The target is a DUF2726 domain-containing protein from Enterobacterales.

Target sequence: MNIKERSLLSEDESEIYCNLNRLMPEGVVVFVKVKLSEFLTPIAEYGTELFYQDFLELNNLTAPFLLFDVKNRKVEKVITFHNDSKKQTTGELRKILEICQIPLIEVGSIAELYTLTLFENKED

Starting nanobody, numbered sequentially along the chain: QLQLVESGGGLVQAGGSLRLSCTASGSAKYMGWFRQGPGKEREFVAVIYVDTGSTYYVDSVKGRFTISRDNAKNTLYLQMNSLKSEDTAVYYCAAKGVGSKRIFGYWGKGTRVTVSS

Co-folded model of the target and the binder:
Amino acid sequence: MNIKERSLLSEDESEIYCNLNRLMPEGVVVFVKVKLSEFLTPIAEYGTELFYQDFLELNNLTAPFLLFDVKNRKVEKVITFHNDSKKQTTGELRKILEICQIPLIEVGSIAELYTLTLFENKED
Amino acid sequence: QLQLVESGGGLVQAGGSLRLSCTASGSAKYMGWFRQGPGKEREFVAVIYVDTGSTYYVDSVKGRFTISRDNAKNTLYLQMNSLKSEDTAVYYCAAKGVGSKRIFGYWGKGTRVTVSS
Repeated sequence: MNIKERSLLSEDESEIYCNLNRLMPEGVVVFVKVKLSEFLTPIAEYGTELFYQDFLELNNLTAPFLLFDVKNRKVEKVITFHNDSKKQTTGELRKILEICQIPLIEVGSIAELYTLTLFENKED
Repeated sequence: QLQLVESGGGLVQAGGSLRLSCTASGSAKYMGWFRQGPGKEREFVAVIYVDTGSTYYVDSVKGRFTISRDNAKNTLYLQMNSLKSEDTAVYYCAAKGVGSKRIFGYWGKGTRVTVSS
């Protein structure tokens, strides 16, 4: 097997990660580039053709930034940083995440991260 | 409870300078400045992290504004240079207190900055 290492994150993605990670409340971590199949599963019966078709779709999509509540073991939100060339991919990601009622926040700039209410709950 | 009190706002000519201050009553993890212009939503301006001194600025103010903090006085500053009419806004000091779940959980009442042409 002929392989070599490449960078997991670009410079821009690393800057996004660093700012986002510093903004997380206690108990929430940022995972990067998580396949949707890691936290979503088809409803269809395991071993059926429909199961494998749906699983392949989940496995072909990636959550760029995933906010994870460690204490509750819960995916809170997915954040995608706007890149004009990636808008079509974001649309498919949004459609699937909406099925499971997982919020998708599209952010146009790092400055916008500082204006968001990422963890406002009903007590507000 | 973290209390934030801004000062230093006023009327200034375009191209001029102004320094805003914000005194905090307690510890914060990071502090920042936001602004709200007439008929606009509140927008982020700058942040400073208390433990490292690291900063981040919105693009429209980079090179013109400098955020800083005096740890001994527990005071946050915003030095605003080369002011433009579009910088006219109410400027809010904001902070993340220890234990807060919000990105910015504490806010001052604001100080008005008017930049005349």

All structures and outcomes here come from computer prediction, with nothing measured in a lab.

## Step 1: Y56A and K101M

Binder Y56, just past the second binding loop (CDR2), rests on target I110, while K101 in the third loop (CDR3) only grazes target F119. Together, Y56A and K101M are predicted to weaken binding greatly. The variant cannot be placed on the target with confidence, so its contacts are unknown. Removing the ring that covers I110 is a plausible cause, but the two substitutions cannot be judged separately.

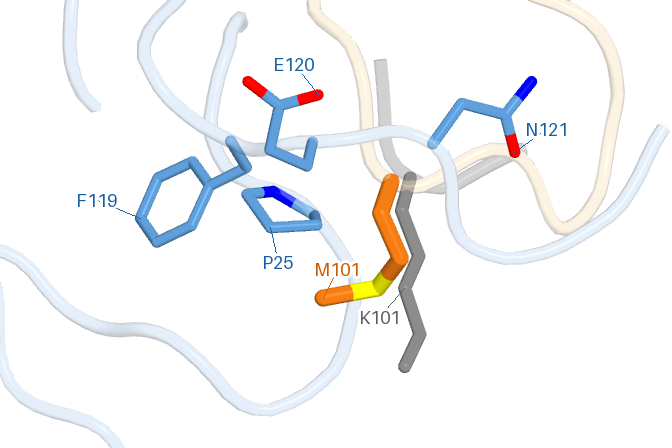
K101M near target P25, F119, E120 and N121, with the old side chain gray, the new one orange and target residues blue. These views use one predicted model apiece and draw its polar contacts as dashes; the text goes by what most predictions agree on, which may be fewer bonds.

## Step 2: Y49K and I103W

In the starting design, binder Y49 lies against target R22 and hydrogen-bonds to target Y114, and binder I103 meets target L118. With Y49K and I103W, the modelled interaction gets much weaker. No reliable pose emerges. Lysine may be repelled by R22, and tryptophan may be too bulky for the space beside L118; either could account for the loss.

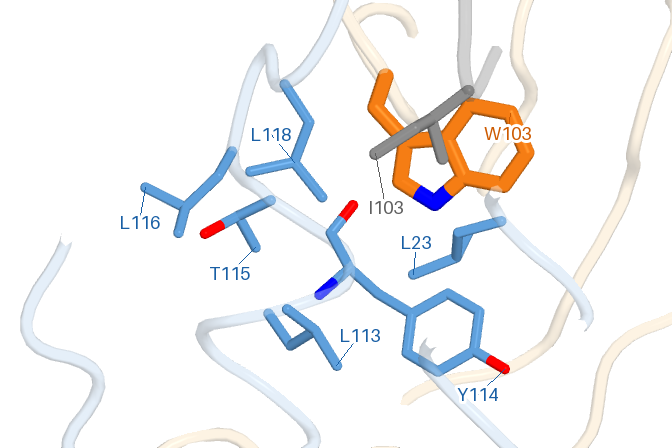
I103W among target L23, Y114, L116 and L118.

## Step 3: Y30D

Y30D replaces a tyrosine in the binder's first loop (CDR1) that leans on L23, in a target helix. This is expected to hurt badly, and the binder's placement becomes uncertain. Aspartate is short and charged, so it probably can neither cover the leucine nor make up for the water it would shed beside it.

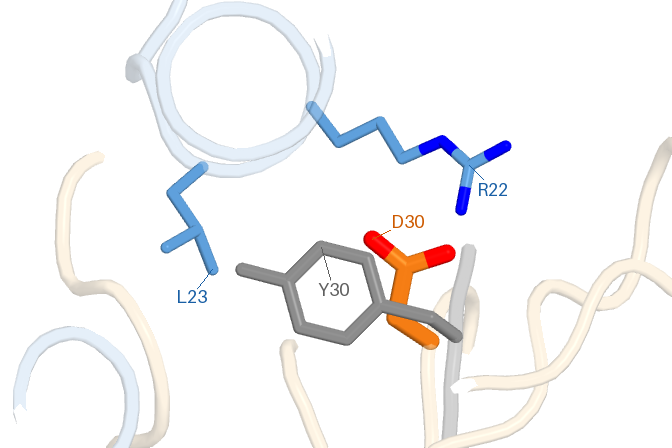
Y30D beside target R22 and L23.

## Step 4: I103L

Binder I103, in contact with target L118, becomes its isomer leucine. I103L is predicted to impair binding, so the starting sequence remains the best design so far. There is no trustworthy structure to inspect. Because the two side chains match in size and differ in where they branch, the result suggests that shape matters here as well as hydrophobicity.

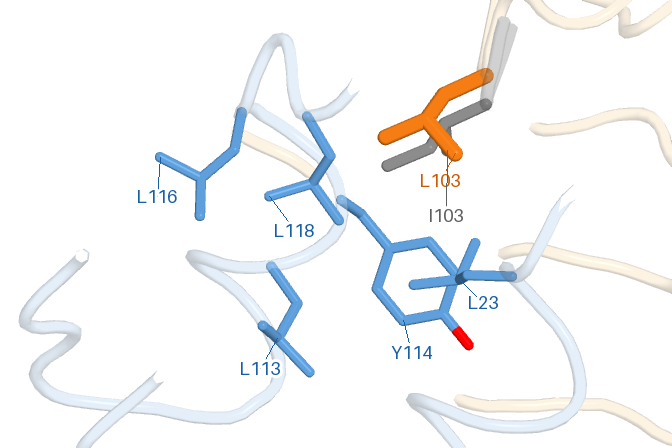
I103L with target L23, Y114, L116 and L118.

## Step 5: R102Y

R102Y removes a CDR3 arginine that forms a salt bridge with target D124. Predicted binding stays about the same, and the substitution is not kept. The tyrosine settles against target T117, E120 and N121 and hydrogen-bonds to the N121 backbone. These contacts may offset the lost bridge, or the bridge may be worth little, as is common for charge pairs exposed to water.

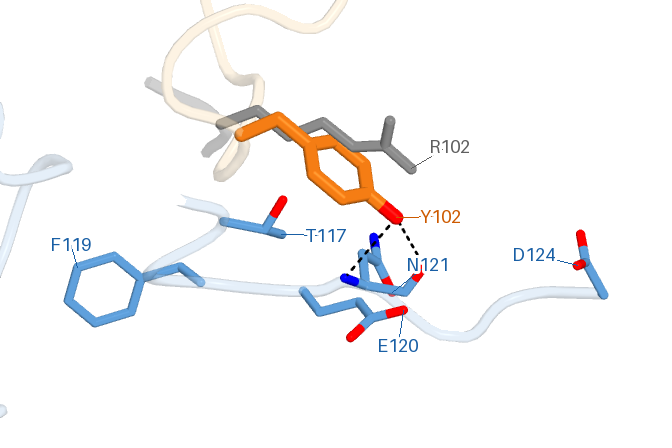
R102Y near target T117, E120, N121 and D124.

## Step 6: K29R and K101R

Two binder lysines become arginines: K29 in CDR1, which has no lasting target contact, and K101, which brushes target F119. The modelled interaction gets stronger, making the variant with K29R and K101R the best design so far.

R29 hydrogen-bonds to the backbone of target R22, and R101 lies against target P25, F119 and K122. Binder I103 also gains contact with target L23. Arginine keeps the positive charge while offering a broad, flat end with more hydrogen-bond donors, which could suit both sites. How the credit divides is unknown.

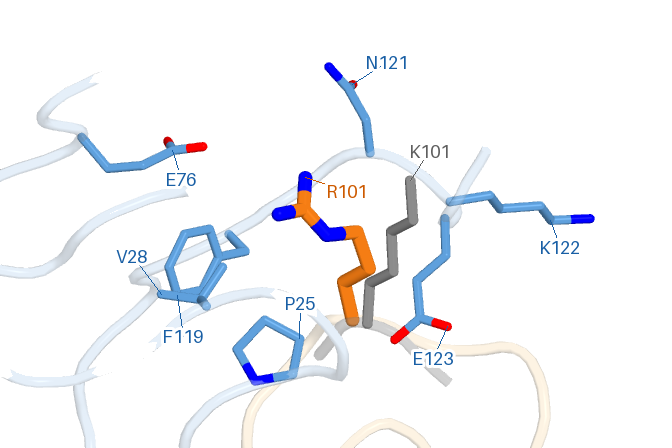
K101R among target P25, E76, F119 and K122.

## Step 7: R102E

In this new background, binder R102 only skims target F119 and E120, and R102E reverses its charge. The substitution is predicted to improve binding and is carried forward. Yet E102 makes just a glancing contact with F119, and binder R101 loses its packing against target K122, so the contacts do not explain the gain. Less crowding of positive charge within CDR3 is conceivable, although removing the charge with R102Y makes no difference in the earlier background.

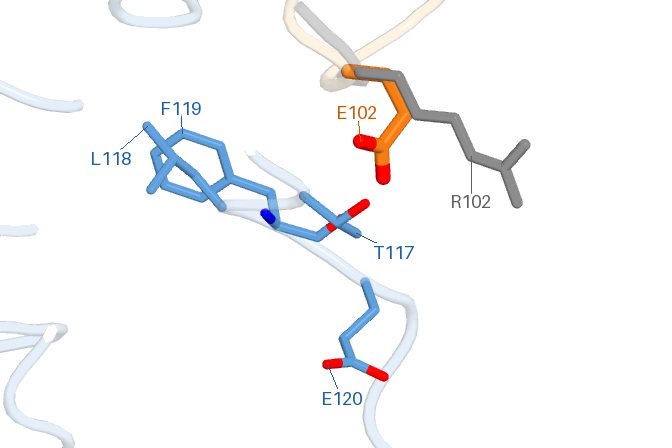
R102E alongside target T117, L118, F119 and E120.

## Step 8: Y56L

Binder Y56 now covers I110 and A111 on a target helix, and Y56L exchanges its ring for a smaller, branched side chain. A large loss of binding is predicted, with no dependable pose. Leucine is hydrophobic too, so the site probably needs tyrosine's reach or flat face. That reading also fits step 1, where alanine takes this position.

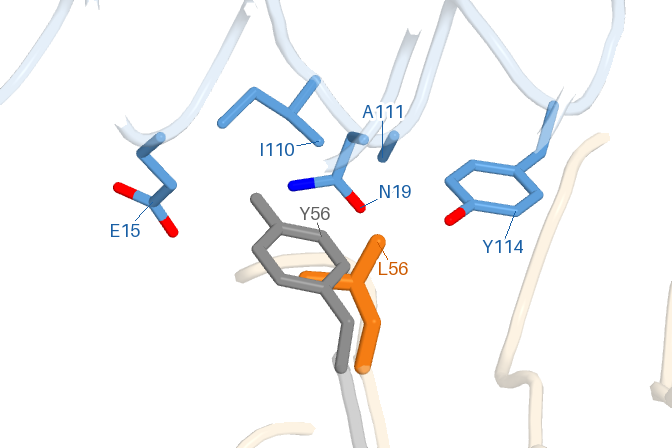
Y56L near target N19, I110, A111 and Y114.

## Step 9: R29D and K96V

Binder R29 donates hydrogen bonds to the backbone of target R22 and M24, while K96, near the start of CDR3, lightly touches target P25. R29D with K96V is expected to hurt severely. The model cannot settle on a bound arrangement. Aspartate cannot donate those bonds and may be repelled by backbone carbonyl oxygens, but valine could also disturb CDR3.

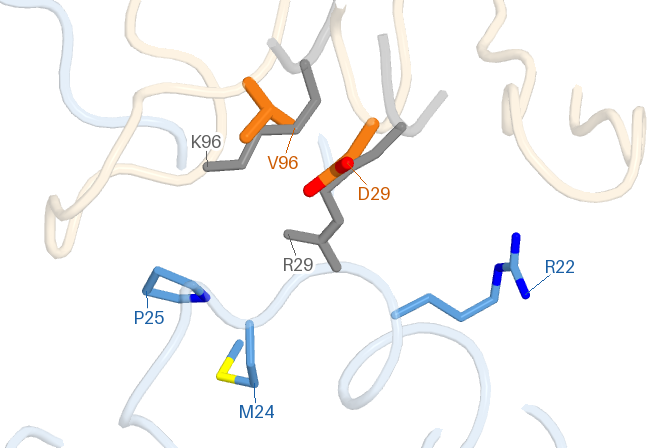
R29D and K96V with target R22, M24 and P25.

## Step 10: F104Y

F104Y adds a hydroxyl to a CDR3 ring that presses against target Y114. The modelled interaction gets far weaker, and the new contacts cannot be read reliably. A likely explanation is that the ring tip sits in a snug, nonpolar space, with neither room nor a hydrogen-bond partner for the hydroxyl. Even a conservative substitution can be costly in such a place.

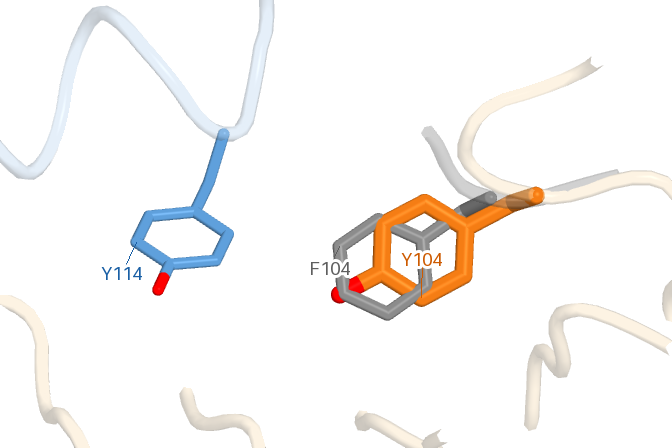
F104Y next to target Y114.

## Step 11: V47K and S54I

Binder V47, just before CDR2, also sits against target Y114, and S54 within that loop has a faint contact with target R22. The pair V47K and S54I is predicted to impair binding sharply. No convincing complex results. Burying a lysine charge beside Y114 seems the likelier problem, though isoleucine also takes away a polar group near R22.

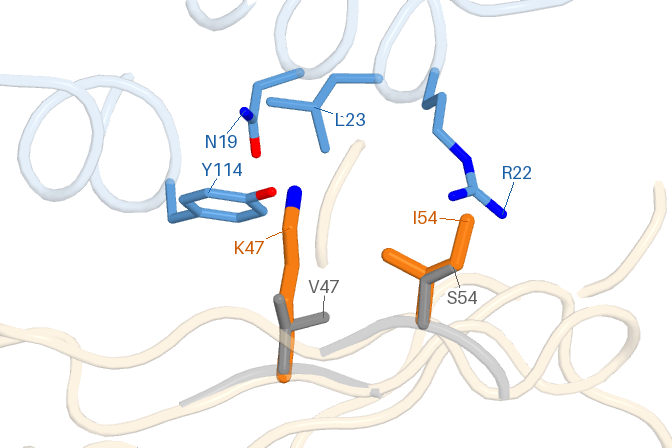
V47K and S54I laid onto the earlier design's pose, with target N19, R22, L23 and Y114.

## Step 12: V47L and D51F

V47L enlarges the same binder neighbour of target Y114, and D51F replaces a CDR2 aspartate that forms a salt bridge with target R22. Binding is expected to suffer greatly, leaving the step 7 variant as the best design so far. The pose is again too uncertain to interpret. Phenylalanine cannot keep the charge pair, and leucine may crowd Y114, but neither substitution is tested alone.

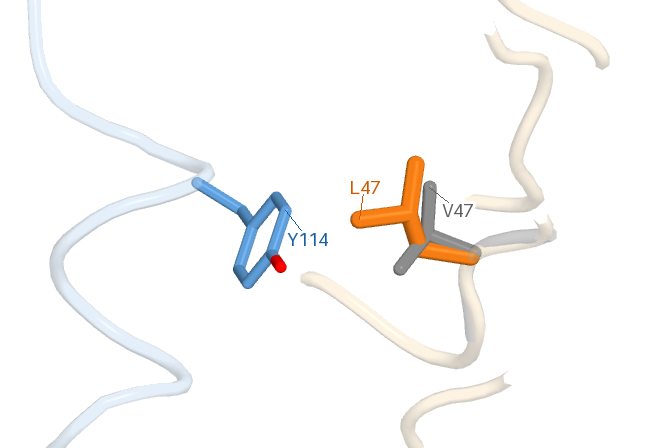
V47L laid onto the earlier design's pose, beside target Y114.

## Step 13: T52D

Binder T52 in CDR2 hydrogen-bonds to target R22, and T52D puts a negative charge there. This is predicted to strengthen binding, and the variant becomes the best design so far.

D52 forms a salt bridge with R22, and binder S54 gains a hydrogen bond to the same residue. Arginine can engage several oxygen atoms at once, so a second aspartate beside D51 probably helps the loop surround its positive end.

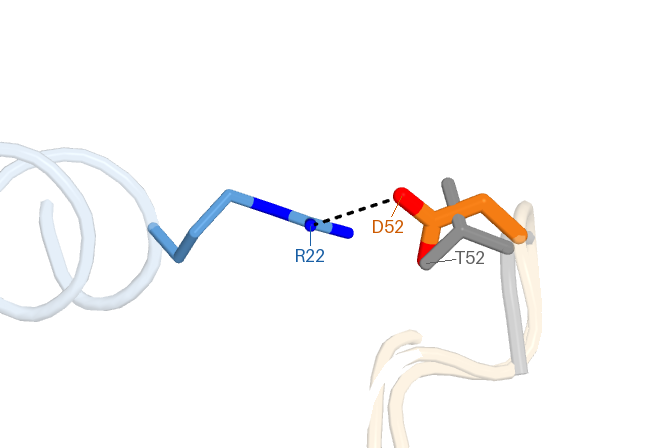
T52D with target R22.

## Step 14: Y30H and I103L

Binder Y30 rests on target L23, and I103 now nestles among target L23, L116 and L118. With Y30H and I103L, the modelled interaction gets weaker. H30 hardly reaches L23, and L103 keeps L23 and L118 but loses L116, while binder Y56 picks up target N19. Poorer coverage of the leucines is the likely cost, in line with the result for I103L alone in step 4.

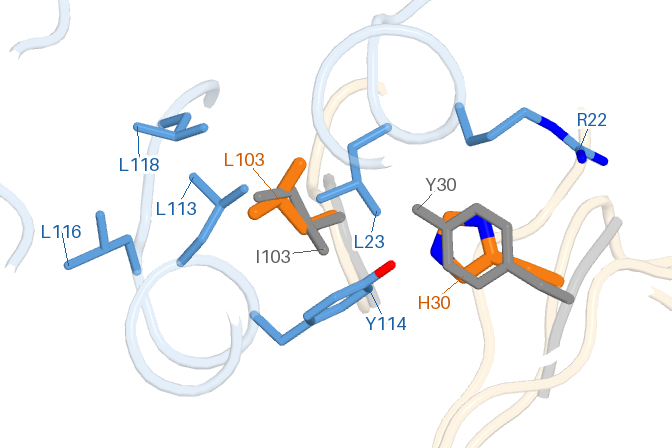
I103L and Y30H around target R22, L23, L116 and L118.

## Step 15: Y30H and D52N

Y30H again changes the binder ring on target L23, this time with D52N, which neutralizes a salt-bridge partner of target R22. The combination is expected to hurt. H30 and N52 retain only marginal contact with L23 and R22, respectively, and binder I103 loses target L116. Asparagine is close to aspartate in shape, which hints that charge holds R22, but Y30H could explain part or all of the decline.

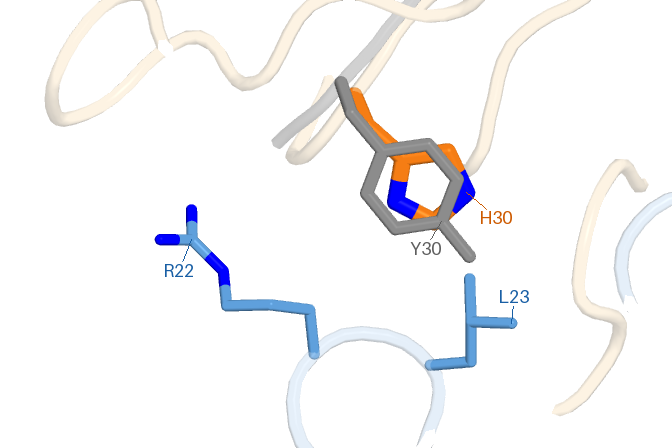
Y30H beside target R22 and L23.

## Step 16: V50L

V50L lengthens a CDR2 side chain that has no consistent contact with the target. The modelled interaction is essentially unchanged, and valine stays. L50 likewise finds no partner, though binder Y56 gains contact with target N19. This position probably tolerates the substitution because it lies outside the contact surface.

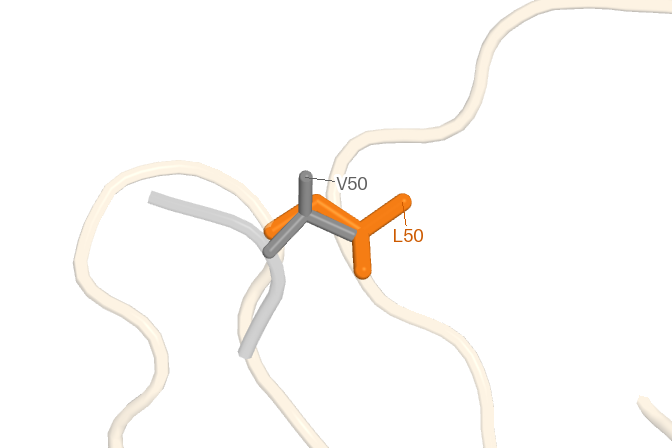
V50L, with no target residue close enough to be drawn.

## The final design

The best design overall comes from step 13 and carries K29R, T52D, K101R and R102E. It is predicted to bind much more strongly than the starting nanobody, with moderate confidence in the modelled interface.

Final sequence: QLQLVESGGGLVQAGGSLRLSCTASGSARYMGWFRQGPGKEREFVAVIYVDDGSTYYVDSVKGRFTISRDNAKNTLYLQMNSLKSEDTAVYYCAAKGVGSREIFGYWGKGTRVTVSS

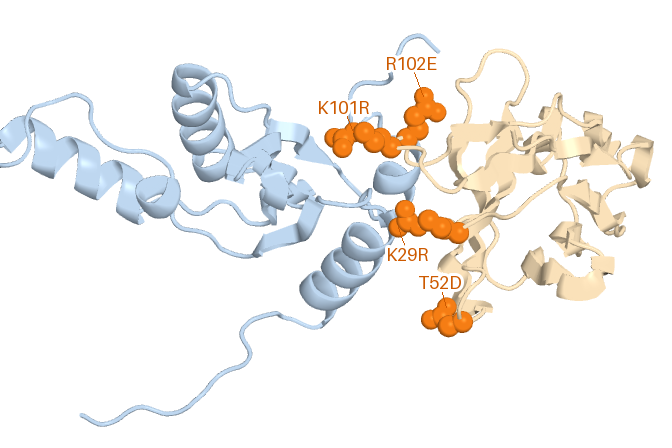
The whole final complex, with the target pale blue, the binder pale orange and the side chains that differ from the start as orange spheres.

## What this target wants

The predictions favor a closely fitted hydrophobic centre. Binder F34, F44, V47, Y56 and F104 gather around target Y114, and Y49 hydrogen-bonds to it. Y56 also covers target I110, while F44 and V58 meet target A111. Nearby, binder Y30 covers target L23, and I103 fits among L23, L116 and L118. Single substitutions support keeping tyrosine at 30 and 56, isoleucine at 103 and phenylalanine at 104. The case for V47 and Y49 rests on paired substitutions, and that for F34, F44 and V58 on contacts alone.

Around this centre, the predictions favor acidic and polar binder side chains facing target R22, supplied by D51, D52 and S54. They also favor the arginines introduced together at 29 and 101: in the final model, R29 bonds to the backbone of target M24, and R101 lies on target P25 and F119 while forming a salt bridge with E76. Glutamate is preferred at binder position 102, where it ends up against target N121, though the reason is unclear.

The substitutions to avoid, by these predictions, are those that shrink the aromatic contacts, bring charge or a hydroxyl into the hydrophobic centre, or alter the branching at 103. Removing the acidic partners of target R22 probably belongs with them.